User: What surface does this minibinder cover on its target, a carrier domain-containing protein from Kitasatospora?

Target: MTSPAGPAGPAPADSSSAGFDPDTLRAEIAELLGEDPEDIRDEDDLRDLGLDSMRVMHLVETWRARGARVEFADLADLGTAPTLLAWSAYLTRA

Starting binder: EEERELYKRYIKEQFPELLKILKKNGYDEKKRAIVEAFEKFENGELEEAKELLIKLKKKISKTDNPELKKYFRALLDLFLDFEKVLKQ

The predicted pose of the binder on its target:
């Protein structure tokens, strides 16, 4: 049976993977942009939605504080447009 | 003020990565230009640093080094956005 969304993830040490799924990133980016999460699709170019370099730097700060190995340059240039899917894959990389 | 500090910190982060790539590939002229741009940036000479970076953009665009292009684009984009913030 489906259950309501629970509290934060059960495993304290697994934040490098569980905290960086596209749905988690969508909520964070929507709050940062002041947008409805429903307006941010997995493959939207985040720059077109208003995610400028200042906002990306704030995300890098936040994600590093949460334990991610992340560089500003990597987020800005993942071979294609910066998207939730590309960023989630990058952040969850081994 | 906090905004300016964040830009400065992230701009600084790009220089060591660029220098590593330039050194590894033997791009001595481009490396010297990046060192000079960093010195101008550290001294607050932002217009001179920008001019060096724009001139270097043309040279880097001719390389076949995606990692170099990635870090250089990040540096230049951050620098130009920082300049816009300073002019507000």
């Amino acid at each position: 049976m489906t259950s309501p969304a629970g509290p934060a993830g059960p495993a304290p040490a697994d934040s490098s993977s569980a905290g960086f799924d596209p749905d988690t990133l969508r909520a964070e980016i929507a709050e940062l942009l002041g947008e409805d999460p429903e307006d941010i699709r997995d493959e939207d170019d985040l720059r077109d939605l208003g995610l400028d370099s200042m906002r990306v730097m704030h995300l890098v700060e936040t994600w590093r504080a949460r334990g991610a190995r992340v560089e500003f340059a990597d987020l800005a240039d993942l071979g294609t447009a910066p998207t939730l899917l590309a960023w989630s894959a990058y952040l969850t990389r081994a | 003020e906090e905004e300016r500090e964040l830009y400065k910190r992230y701009i600084k982060e790009q220089f060591p990565e660029l220098l590593k790539i330039l050194k590894k590939n033997g791009y001595d002229e481009k490396k010297r230009a990046i060192v000079e741009a960093f010195e101008k940036f550290e001294n607050g000479e932002l217009e001179e640093a920008k001019e060096l970076l724009i001139k270097l953009k043309k040279k880097i665009s001719k390389t076949d080094n995606p990692e170099l292009k990635k870090y250089f684009r990040a540096l230049l984009d951050l620098f130009l956005d920082f300049e816009k913030v300073l002019k507000q």

Advisor: It covers a mostly helical patch where the target's hydrophobic Met54, Met57, Val60, Phe72 and Ala73 lie among charged Glu61, Arg64, Asp74 and Asp77. The binder meets it with helices 1 and 4. Every structure and verdict on binding here is computed rather than measured.

User: What does L18M do as a first step?

Advisor: Predicted affinity rises, making this the reference, the best design so far and the base for further swaps. Neither leucine nor methionine at this helix 1 position keeps contact with the target, so the effect is probably indirect. Binder Tyr71 gains a hydrogen bond to target Glu71, whose negative charge is no longer near binder Glu13.

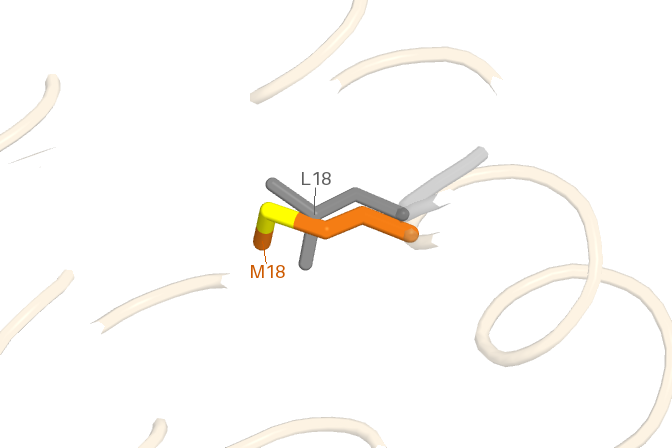
L18M is shown with the old side chain gray and the new orange; target residues, blue in close-ups, are too distant to appear. Here and below, any dashes link polar atoms that lie close in one sampled model; the description keeps to bonds found in a majority of the models.

User: And Y10F/P66R/R73N?

Advisor: The trio is predicted to be helpful and is kept. In helix 1, Phe10 gives up tyrosine's hydrogen bond to target Glu61 but still lies against Met57, Val60, Glu61 and Phe72. In helix 4, Arg66 forms a salt bridge with target Asp77, which the departing Arg73 only grazed. That charge pair may help, though no swap is isolated.

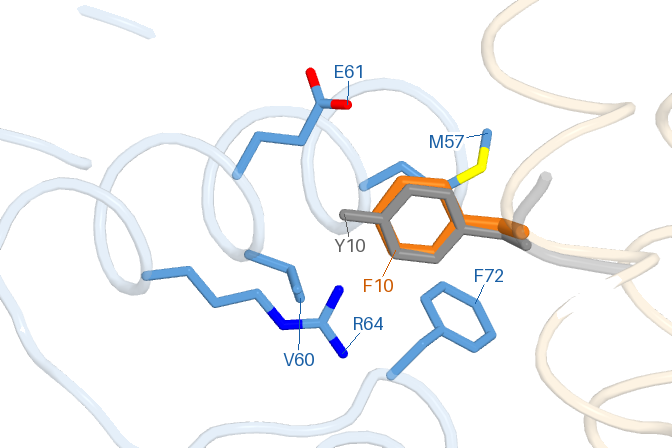
Y10F is shown beside target Met57, Val60, Glu61, Arg64 and Phe72.

User: What about F10G/E13W/K70N?

Advisor: Predicted affinity falls sharply, and the reference stays. No reliable bound structure emerges, so only the old contacts offer clues. Glycine removes the ring covering the hydrophobic patch, while the other swaps remove the charges pairing binder Glu13 with target Arg64 and binder Lys70 with target Asp74.

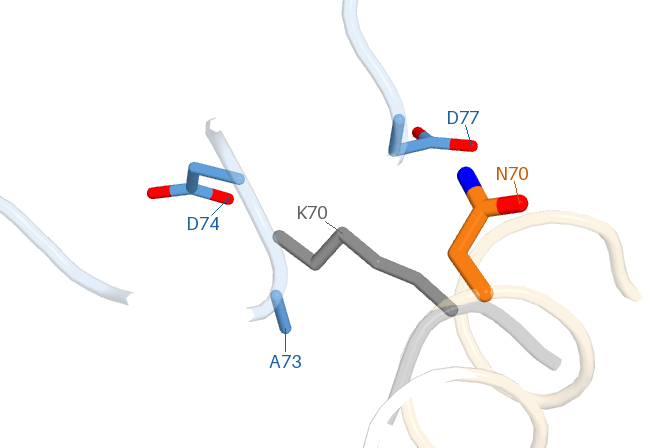
K70N is overlaid on the earlier pose, near target Ala73, Asp74 and Asp77.

User: How does R9Q/F10K/K70L fare?

Advisor: It is far less likely to bind, by the model, and has no convincing placement. Lys10 would bring charge onto a largely nonpolar surface, and neutral Gln9 and Leu70 cannot keep the salt bridges to target Glu61 and Asp74.

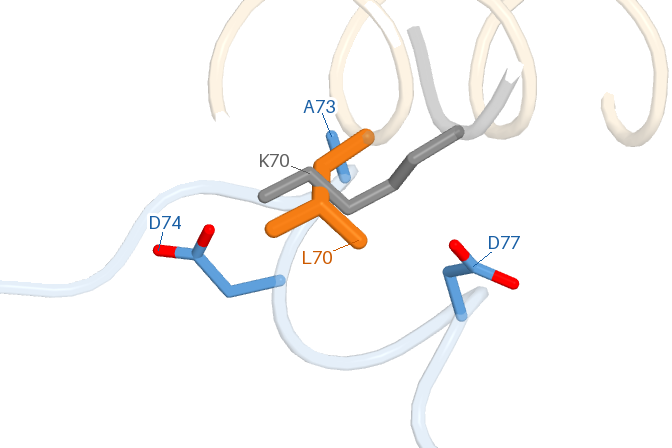
K70L appears with target Ala73, Asp74 and Asp77.

User: Suppose the step is R9K/E51K/K84E?

Advisor: It is predicted to be harmless but no better, so it is not kept. Lys9 preserves arginine's salt bridge to target Glu61, suggesting either positive side chain can serve. Binder positions 51 and 84, in helices 3 and 4, make no lasting target contact.

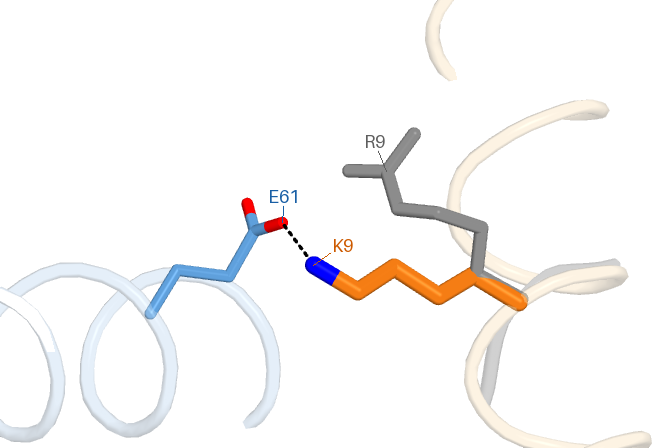
R9K is drawn next to target Glu61.

User: What happens with R9M/K70H?

Advisor: The pair is predicted to be very damaging. Met9 rests against target Glu61 without pairing charges. His70 hydrogen-bonds to target Asp77 but loses lysine's contacts with Ala73 and Asp74. Giving up salt bridges to this acidic rim is a plausible cause.

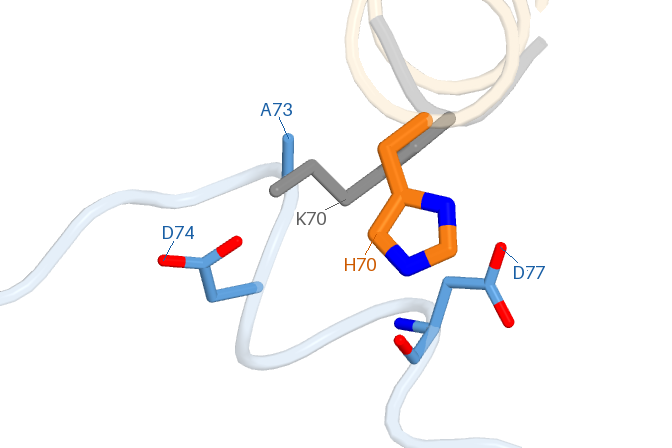
K70H is shown near target Ala73, Asp74 and Asp77.

User: And E3V/F10L/L78M?

Advisor: Predicted affinity falls steeply, leaving no dependable pose. In the reference, binder Glu3 touches target Met54, while binder Phe10 and Leu78 share Met57 and Phe72. All the replacements are hydrophobic, so shape may matter as well as greasiness.

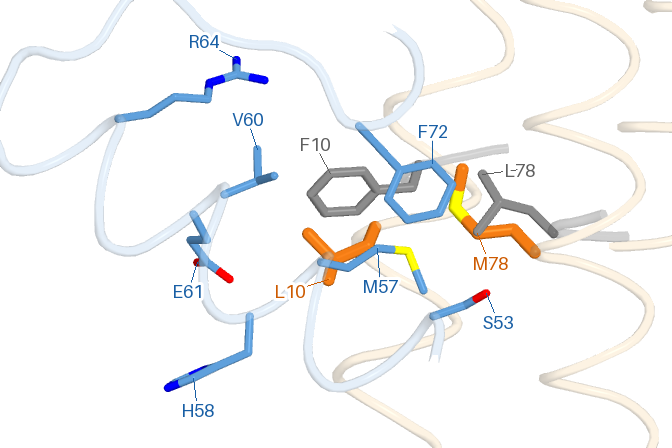
F10L/L78M appears among target Ser53, Met57, His58, Val60, Glu61, Arg64 and Phe72.

User: What does F10L/E13L/D81E give?

Advisor: A design much less likely to bind, by the model, which cannot place it with confidence. Leu10 lacks the broad aromatic face, Leu13 cannot pair with target Arg64, and the longer Glu81 may disturb helix 4's hydrogen bond to target Ser53. Any of these could contribute.

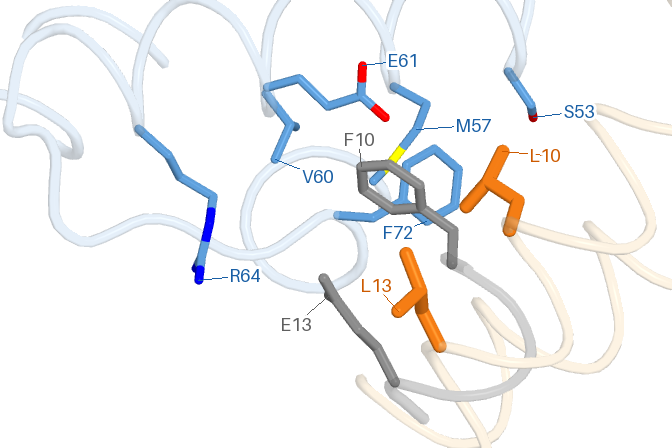
F10L/E13L is drawn with target Ser53, Met57, Val60, Glu61, Arg64 and Phe72.

User: How about D77I in the binder?

Advisor: This step is predicted to be strongly damaging. The helix 4 aspartate has no stable target contact, and isoleucine only brushes target Arg47, Ser53, Phe72 and Ala76. Binder Asp81 gains a salt bridge to Arg47, but binder Leu6 and Tyr7 lose target Met57, and binder Glu3 nears the like-charged target Asp52. Helix 1 may be seated less well.

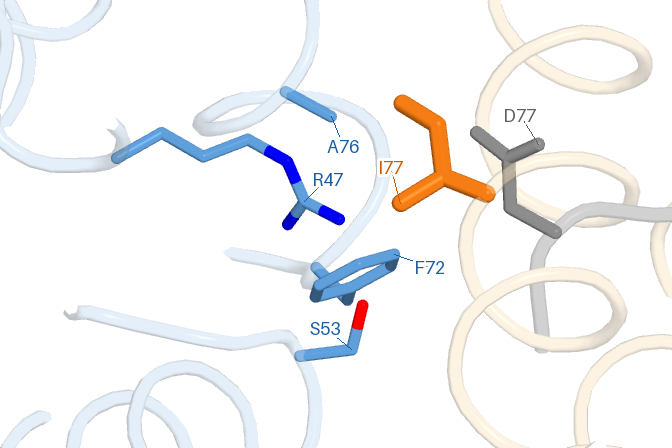
D77I is shown with target Arg47, Ser53, Phe72 and Ala76.

User: And K70R/L78E?

Advisor: Predicted affinity falls a long way, with no trustworthy complex to inspect. Arginine retains position 70's charge, but Glu78 would put a carboxylate where leucine meets target Met57 and Phe72. Burying that charge is probably costly.

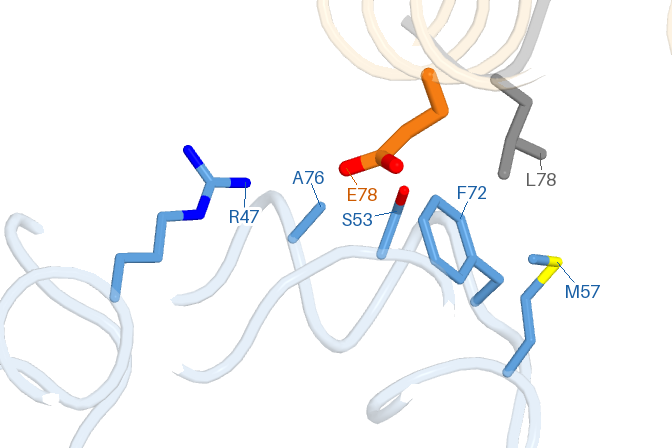
L78E is overlaid on the earlier pose, beside target Arg47, Ser53, Met57, Phe72 and Ala76.

User: What comes of E2S/K31Y?

Advisor: It is predicted to be advantageous and becomes the reference. Binder position 2, in the opening loop, and position 31, in helix 2, have no persistent target contact before or after. Binder Leu6 stops touching target Glu61, but the contacts do not explain the gain.

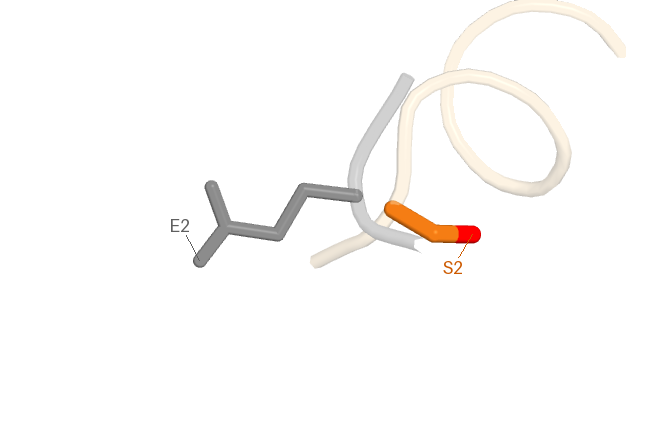
E2S is shown with no target residue near enough to draw.

User: What about Y7W/Q14W/D81H?

Advisor: Binding becomes far less likely, by the model, and the placement is uncertain. Binder Tyr7 and Asp81 both hydrogen-bond to target Ser53 in the reference, with Tyr7 also covering Met54 and Met57. The replacements may break those bonds, and tryptophan could crowd the spot where helix 1's Gln14 skims target Phe72 and Ala73.

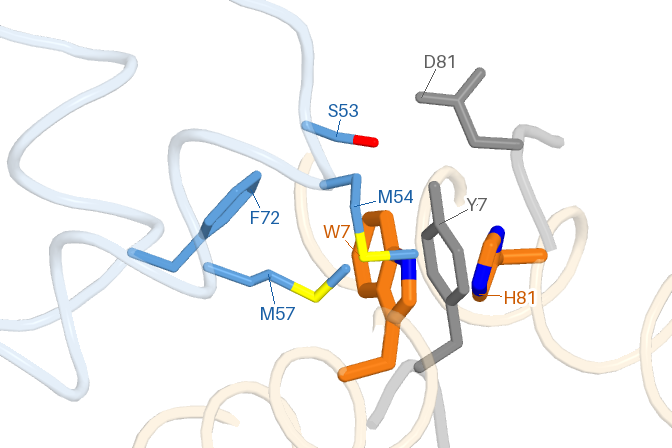
Y7W/D81H is overlaid on the earlier pose, with target Ser53, Met54, Met57 and Phe72.

User: How does A74D/L78I do?

Advisor: Predicted affinity falls heavily, and the binder shifts. Its small Ala74 sits against target Phe72 and Ala73, whereas aspartate pairs with Arg47 and touches Ser53 and Phe72. Ile78 adds target Ser53 and Met54 to leucine's contacts, but binder Tyr7 loses its hydrogen bond and Leu6 leaves target Met57. Helix 4's new contacts seem to come at helix 1's expense.

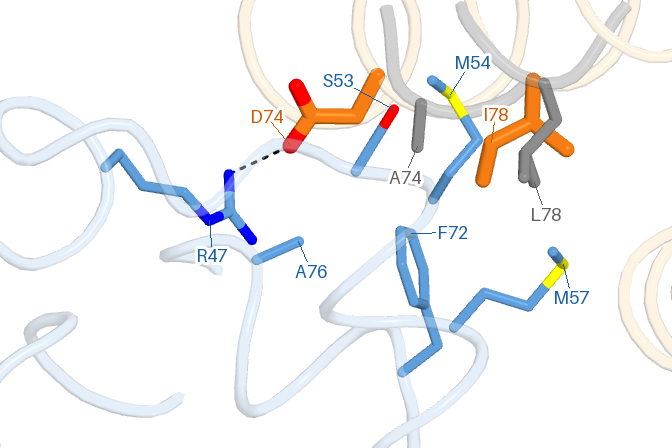
A74D/L78I is shown with the old binder laid onto the new pose, near target Arg47, Ser53, Met54, Met57, Phe72 and Ala76.

User: And A37F/D77I?

Advisor: Predicted affinity rises, and both swaps join the reference. Ile77 now settles against target Phe72, extending the hydrophobic contact, and binder Asn73 reaches target Leu78. Position 37, in helix 2, stays off the interface. Since D77I alone is predicted to be very damaging in the earlier design, its value seems to depend on context, supplied by Phe37, E2S/K31Y or both.

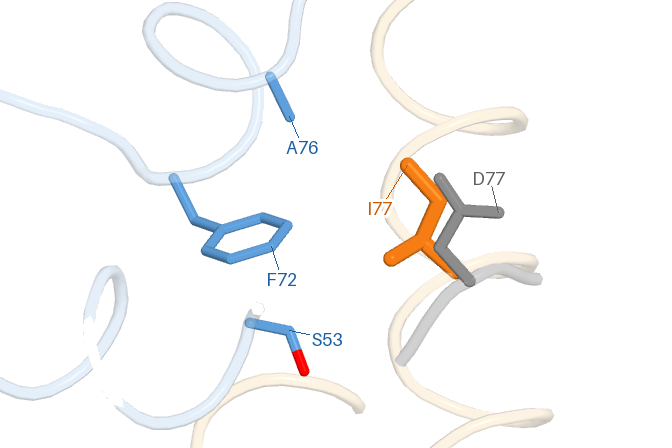
D77I appears beside target Ser53, Phe72 and Ala76.

User: What does E1I/Q14H/K70R do?

Advisor: The set is predicted to be highly damaging. Ile1 removes a negative charge near target Glu61, and His14 still grazes Phe72. Arg70 keeps the salt bridge to target Asp74 but loses Ala73. Binder Leu6 and Tyr7 also come off target Met57, so poorer packing may outweigh the charge relief.

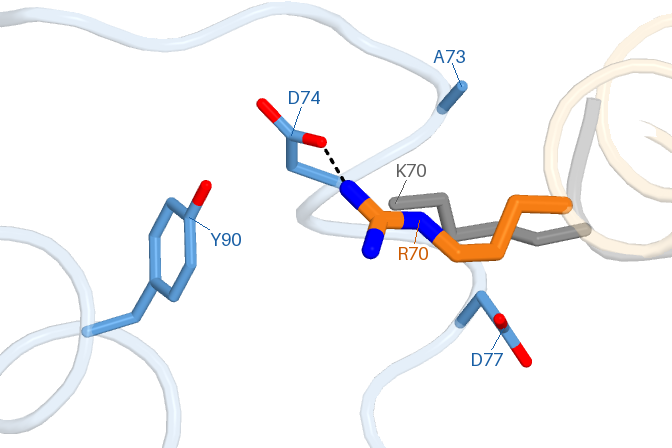
K70R is drawn with target Ala73, Asp74, Asp77 and Tyr90.

User: And Y7R/A74L?

Advisor: Predicted affinity falls greatly, without a credible bound arrangement. Arg7 would replace an aromatic ring with a charge beside target Met54 and Met57, and Leu74 may be too bulky for alanine's space against Phe72 and Ala73.

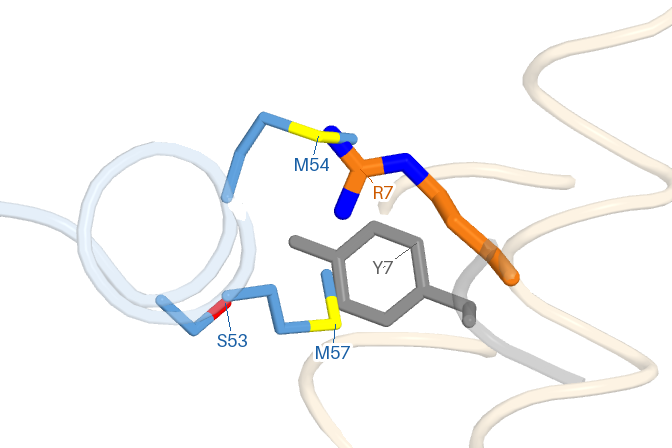
Y7R is overlaid on the earlier pose, near target Ser53, Met54 and Met57.

User: Which design comes out best, and what does this target want?

Advisor: The best carries E2S/Y10F/L18M/K31Y/A37F/P66R/R73N/D77I. It has a confidently modelled interface and is far more likely to bind than the start, by the model.

Final binder: ESERELYKRFIKEQFPEMLKILKKNGYDEKYRAIVEFFEKFENGELEEAKELLIKLKKKISKTDNRELKKYFNALLILFLDFEKVLKQ

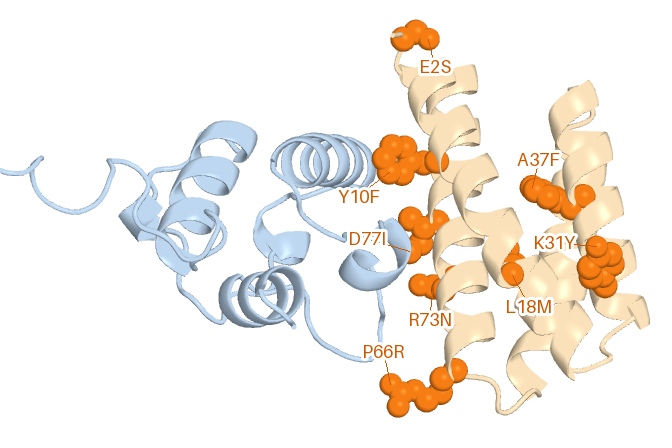
The final complex shows the target in pale blue and the binder in pale orange, with side chains changed from the start as orange spheres.

The predictions favor a closely fitted hydrophobic center over target Met54, Met57, Phe72 and Ala73. The binder supplies Leu6 and aromatic Tyr7 and Phe10 from helix 1, with small Ala74, Leu78 and, in a suitable background, Ile77 from helix 4.

Around that center, they favor positive binder residues at 9, 66 and 70 facing the target's acidic rim, Glu13 opposite target Arg64, and hydrogen bonds from Tyr7 and Asp81 to target Ser53. They disfavor charge in the center, loss of the ring at 10, extra bulk at 74 and removal of the salt bridges, although these lessons come from combined swaps whose individual effects remain uncertain.